# Reading the interface between a minibinder and 3-dehydroquinate dehydratase

The target was 3-dehydroquinate dehydratase from Dehalococcoides mccartyi, and the binder was an 89-residue helical protein.

Target sequence: MKNPPVCCVITRLPEAESLKKSEGAAFYELRLDLLGESWREAAAMLDKPFMATCRRSAEGGSFSGSEEERIGLLEKAAAAGAFMLDIEYSTPHLGEVLKRLRTQSKCLVSHHNFADTPSAGDLKTLVKDMLNYPADIYKVITTATSINDNIKLLNLIKEIPDKKIVAFAMGNLGILSRILCPLAGSPFTYASLNDSNQSASGQMTLAQMIEIYRSVNYENHT

Starting design: ESEAAEALFSISMKYQDGEISRKEFKSDLKAFYEENSDDDDDDDINELILKILEVLEEDDDDDDDDDDDDELIMLLLKLYALNFRKLIQ

The starting design laid helices 1 and 4 against a largely hydrophobic, helical surface. From helix 1, F9, M13 and D17 gathered around target I147. Along helix 4, M74, L77 and K78 surrounded target I212, with K78 forming a salt bridge to target E211, while Y80, L82, F84, R85 and I88 extended the interface.

Each mutant was made from the working design, meaning the best so far, and compared with it. Every structure and outcome here came from computation, not from measurement at the bench.

## 1. Y to S at position 80

Binder Y80, in helix 4, rested on target L176. With serine there, the predicted interaction kept the strength of the working design, which stayed in place.

S80 still reached L176, and binder R85 picked up target Y218. The aromatic ring appeared dispensable.

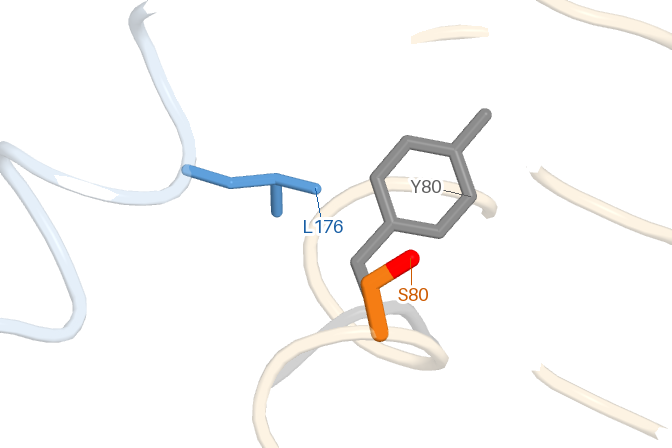
Y to S at binder position 80 beside target L176, with the old side chain gray, the new one orange and target residues blue. These views use one predicted model apiece and draw its polar contacts as dashes; the text counts only contacts that most of the models share.

## 2. Positions 9, 17, 44 and 77

This mutant combined F to Y at position 9, D to W at 17, D to Y at 44 and L to A at 77. F9 had touched target I147 and L176, D17 had touched I147, and L77 had nestled among target I175, I179, M204 and I212. D44, in helix 3, had no steady partner. The modeled complex was destabilized, and the mutant was dropped.

No reliable placement emerged. Alanine at 77 may have left a hydrophobic hollow unfilled, but any of the substitutions could have contributed.

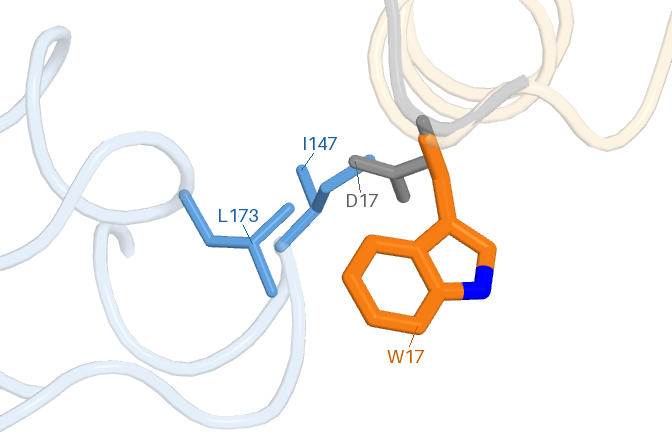
D to W at position 17, overlaid on the earlier pose, with target I147 and L173.

## 3. M to E at position 13 and R to E at position 85

Binder M13 lay against target I147 and L176, and R85 against target V216. Together, the glutamates compromised the predicted affinity and were not kept.

The binding pose became uncertain. A charge is costly to bury among aliphatic side chains, which made position 13 a suspect, although this pair could not separate the effects.

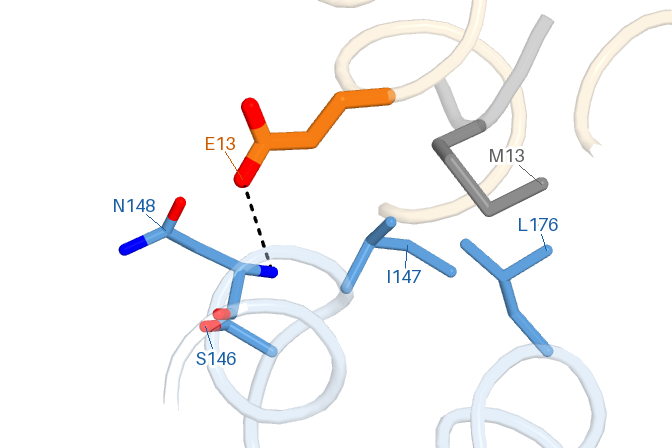
M to E at position 13, with target S146, I147, N148 and L176.

## 4. R to E at position 85

Here R85, the neighbor of target V216, was replaced alone. Neither this mutant nor the working design was predicted to be the better binder, so the arginine stayed.

E85 held no steady contact, while binder A81 now met V216. This tolerance suggested that the previous loss came from glutamate at 13, alone or in combination.

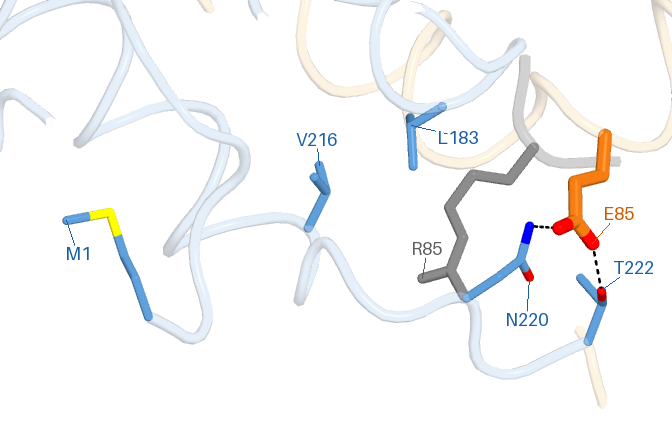
R to E at position 85, with target M1, L183, V216, N220 and T222.

## 5. L to E at position 77 and I to F at position 88

L77 sat among target I175, I179, M204 and I212, and I88, near the binder's C terminus, touched target L183. The predicted interaction lost strength, and the pair was discarded.

The binder could not be placed with confidence. A carboxylate probably suited the oily surroundings of position 77 poorly, though the bulkier F88 may have shared the blame.

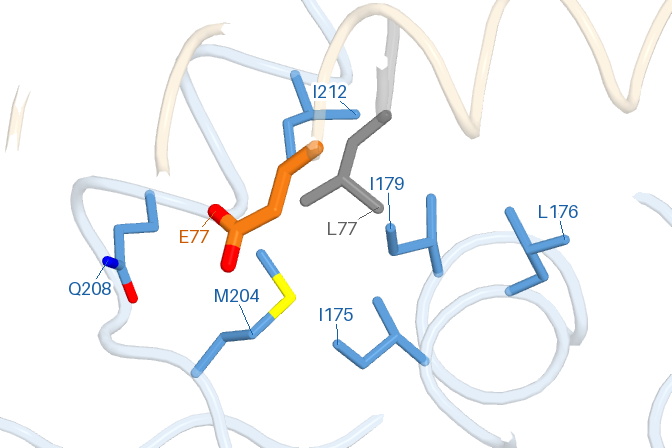
L to E at position 77, with target I175, L176, I179, M204, Q208 and I212.

## 6. Y to R at position 80 and L to V at position 82

Y80 touched target L176, and L82 touched target V216. When both substitutions were modeled, the complex was essentially unaffected, and the working design stood.

R80 retained L176, V82 met both S215 and V216, and the backbone of binder I88 gained a hydrogen bond to target K158. Position 80 was plausibly exposed enough to leave a charge in water.

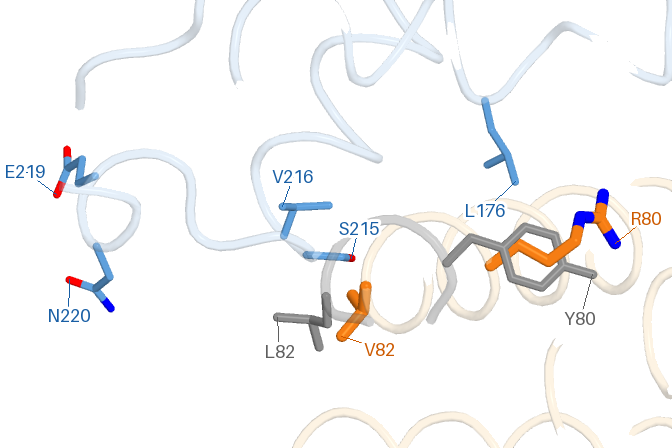
Y to R at position 80 and L to V at 82, with target L176, S215, V216, E219 and N220.

## 7. Positions 17, 74, 84 and 88

The substitutions were D to F at position 17, M to D at 74, F to M at 84 and I to Y at 88. On the target, D17 had touched I147; M74 had touched Q208, E211 and I212; F84 had touched L154 and L180; and I88 had touched L183. Expected affinity fell, and none was retained.

There was no dependable pose to inspect. Aspartate at 74 might have been repelled by target E211, but the cause remained unresolved.

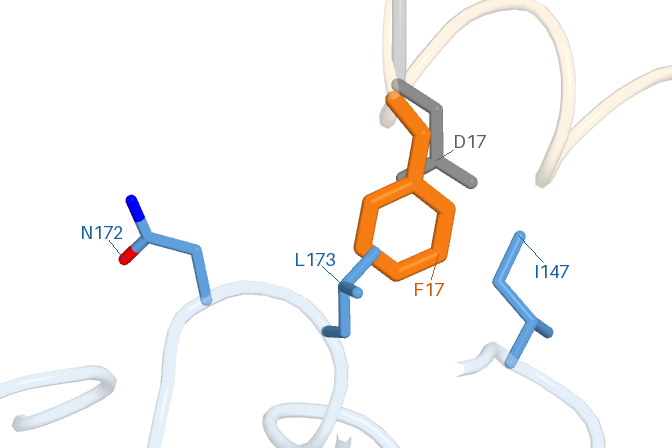
D to F at position 17, superimposed on the earlier pose, with target I147, N172 and L173.

## 8. D to G at position 44 and A to P at position 81

D44 had no regular target contact, and A81 only grazed target L180, I212 and V216. The working design was predicted to bind better than this mutant and was kept.

The mutant's placement was unclear. Proline lacks the backbone NH that a helix needs, and glycine adds flexibility, so either could have weakened its helix.

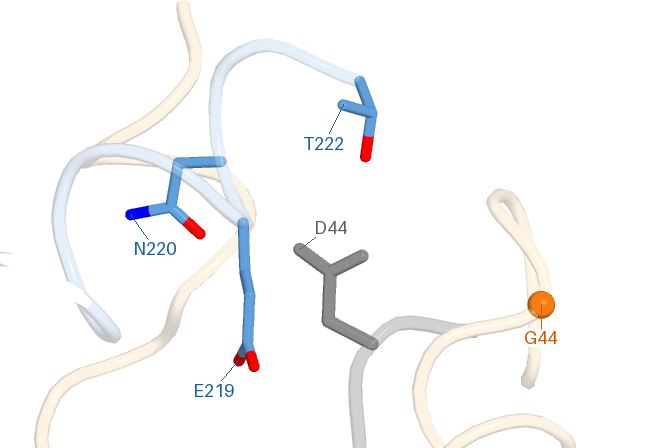
D to G at position 44, laid over the earlier pose, with target E219, N220 and T222.

## 9. L to R at position 48

Binder L48, in helix 3, made no lasting contact with the target. With arginine, the modeled interaction weakened, so leucine stayed.

No convincing pose was found, and target contacts did not explain the loss. L48 may have helped hold the binder's own helices together.

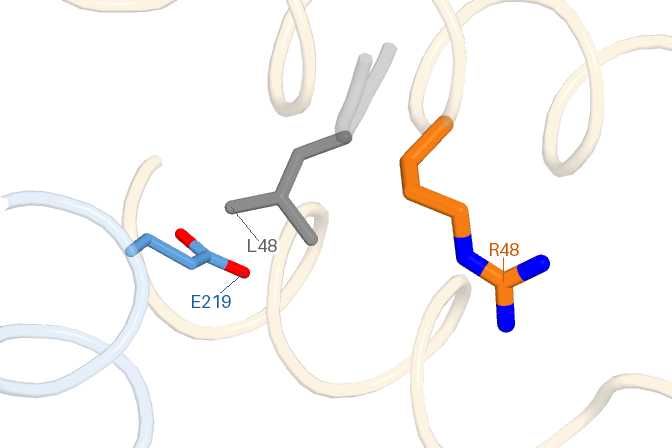
L to R at position 48, shown on the earlier pose, with target E219.

## 10. Y to L at position 80

Y80, beside target L176, was now exchanged for an aliphatic residue. The modeled complex was about as stable as before, and tyrosine remained.

L80 touched L176, and the hydrogen bond from target K158 to the I88 backbone reappeared. With serine, arginine and leucine all tolerated, position 80 seemed to demand little.

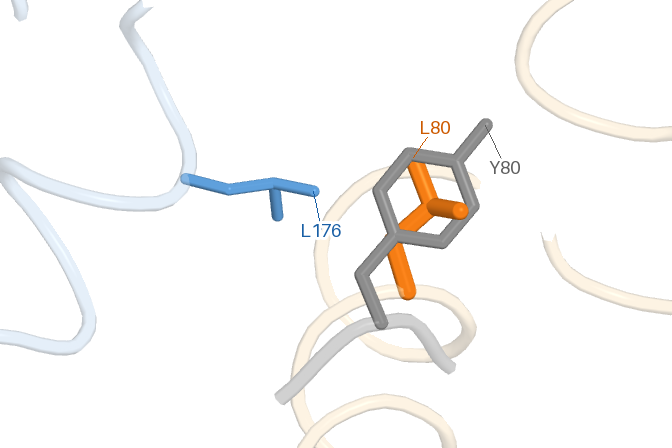
Y to L at position 80, with target L176.

## 11. D to T at position 44 and F to Y at position 84

D44 lacked a steady partner, while F84 lay on target L154 and L180. The pair greatly improved the predicted affinity, and this mutant became the working design.

Y84 kept those leucines and added target L183, T44 brushed target S215, and binder M13 gained target I151. Tyrosine may have covered the leucine patch more fully, while threonine removed a charge from a very acidic stretch of the binder. Neither was tested alone, so the credit belonged to the pair.

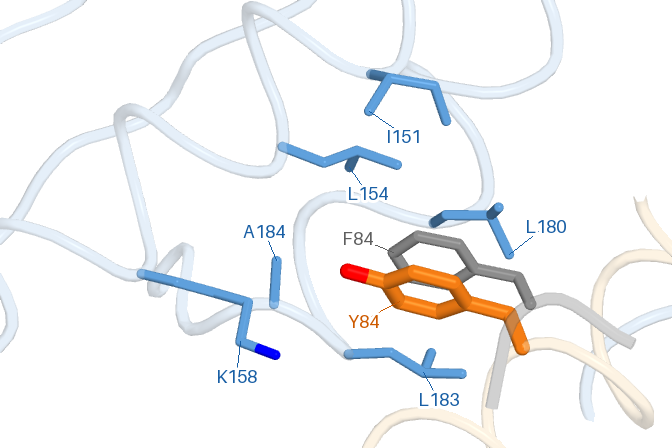
F to Y at position 84, with target I151, L154, K158, L180, L183 and A184.

## 12. Positions 77, 84, 85 and 88

This mutant carried L to T at position 77, Y to W at 84, R to Y at 85 and I to L at 88. L77 occupied its hollow by target I179 and I212, Y84 covered the leucine patch, and I88 touched target L183. R85 lay against target V216 and hydrogen-bonded to its backbone. The working design was by far the better predicted binder and stayed.

The mutant had no trustworthy pose. Threonine could have underfilled its site, or tryptophan overfilled its own, but no single cause was isolated.

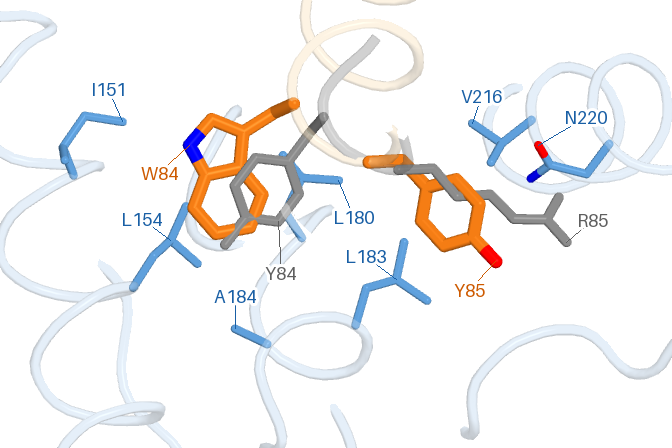
Y to W at position 84 and R to Y at 85, with target I151, L154, L180, L183, A184, V216 and N220.

## 13. D to L at position 17 and R to Y at position 85

D17 touched target I147, and R85 made its hydrogen bond to the target V216 backbone. The predicted interaction lost strength, and both substitutions were set aside.

L17 still met I147, and Y85 spread across target M1, L183, V216 and N220 without the hydrogen bond. Losing that bond might have mattered, although glutamate at 85 had been tolerated in the starting design, and L17 could equally have been responsible. Broader contact did not guarantee a gain.

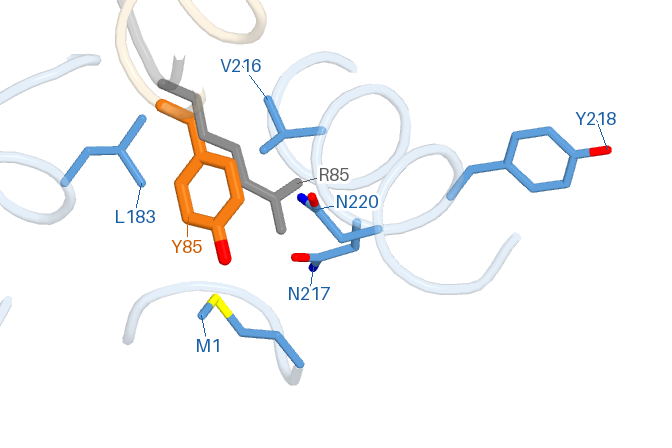
R to Y at position 85, with target M1, L183, V216, N217, Y218 and N220.

## 14. L to Y at position 77

L77 was surrounded by target I175, I179, M204 and I212. When tyrosine was modeled there, the complex was stabilized, and this mutant became the working design.

Y77 touched I175, I179 and I212 but no longer M204, and binder I88 gained target K158. The larger ring probably filled the hollow better. That reading fitted the losses with alanine, glutamate and threonine here, although each had come with other substitutions.

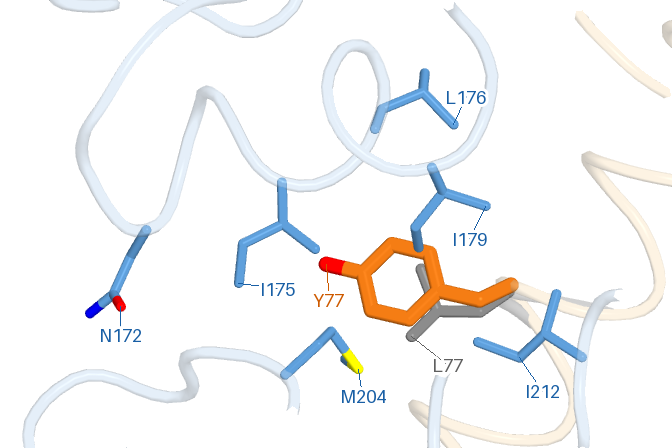
L to Y at position 77, with target N172, I175, L176, I179, M204 and I212.

## 15. Positions 42, 81, 83 and 88

The substitutions were D to F at position 42, A to V at 81, N to T at 83 and I to L at 88. D42, in a loop, and N83, in helix 4, had no steady target contacts. A81 skimmed target L180, L183, I212 and V216, and I88 touched target K158 and L183. Predicted affinity improved, and all were carried into the working design.

V81 settled against L180 and V216, L88 kept the partners of I88, and binder K78 gained V216. F42 and T83 still made no steady contact. Valine plausibly closed a small gap while disturbing the helix less than proline, but its contribution was not isolated.

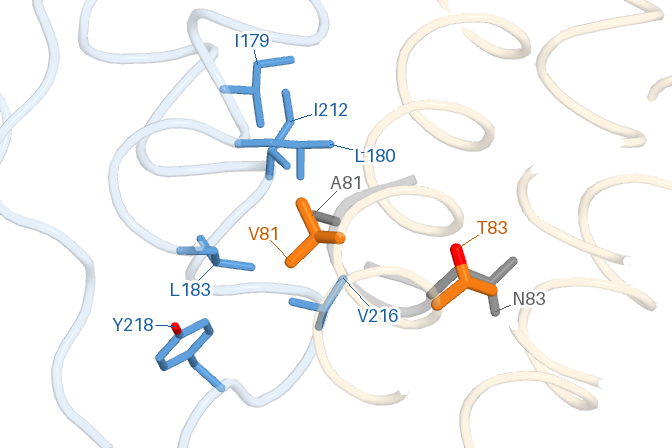
A to V at position 81 and N to T at 83, with target I179, L180, L183, I212, V216 and Y218.

## 16. Q to L at position 16

Binder Q16, in helix 1, touched target I147. The working design was predicted to bind far better than the leucine mutant, so glutamine stayed.

L16 kept I147 and added target L176. Binder M13 also gained L176 but lost target N148, and F9 lost target L180. The leucine may have drawn helix 1 toward L176 at the expense of its other contacts.

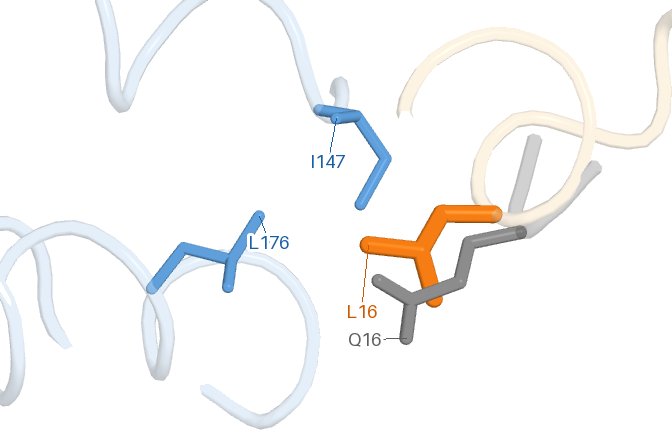
Q to L at position 16, with target I147 and L176.

## 17. Q to L at position 16 and D to S at position 68

Q16 lay against target I147, while D68, early in helix 4, had no consistent partner. The modeled interaction lost a great deal of strength, and the working design was retained.

L16 again reached I147 and L176, M13 again lost N148, and S68 found no steady contact. Since leucine at 16 had caused a large loss alone, it was the likely cause here too.

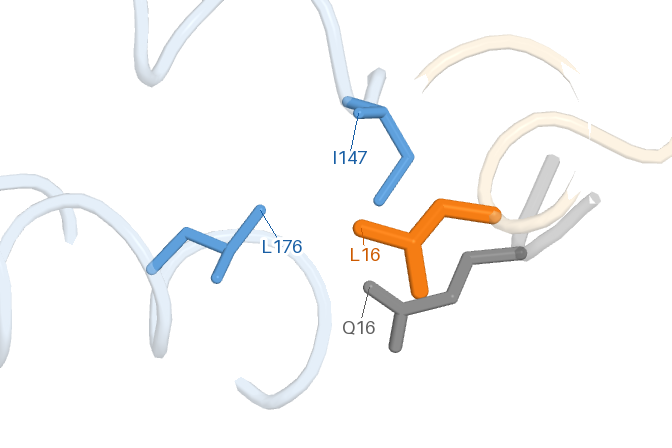
Q to L at position 16 in the double mutant, with target I147 and L176.

## The final design and what the target favored

The best design was mutant 15, which also carried the substitutions of mutants 11 and 14. It was predicted to bind far better than the starting design, with a confidently modeled interface.

Final design: ESEAAEALFSISMKYQDGEISRKEFKSDLKAFYEENSDDDDFDTINELILKILEVLEEDDDDDDDDDDDDELIMLLYKLYVLTYRKLLQ

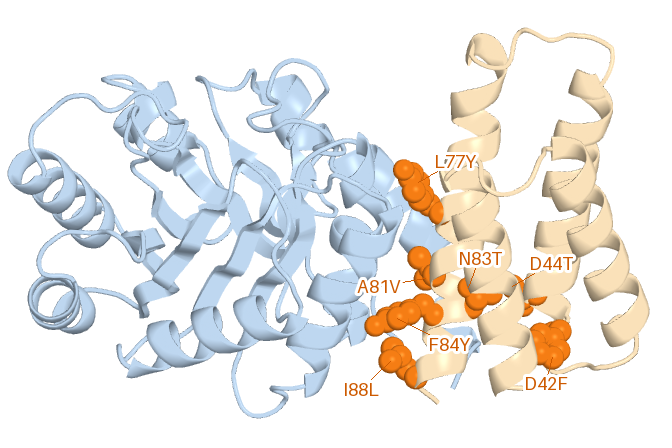
The final complex, with the target pale blue, the binder pale orange and side chains that differ from the start as orange spheres.

The predictions favored close hydrophobic packing along binder helix 4. The clearest preference was for tyrosine at 77, which finally lay among target I175, I179, M204 and I212. Tyrosine at 84, over target L154, L180, L183 and A184, and valine at 81, against L180 and V216, were favored as parts of combinations. M74 and L88 flanked this core, and K78 kept its salt bridge to target E211. Position 80 accepted varied side chains.

On helix 1, the predictions favored keeping hydrophobic F9 and M13 near target I151 and polar Q16 beside I147. They argued against leucine at 16 and arginine at 48 and, less directly, against acidic residues at 13, 74 or 77, small residues at 77, and proline within helix 4.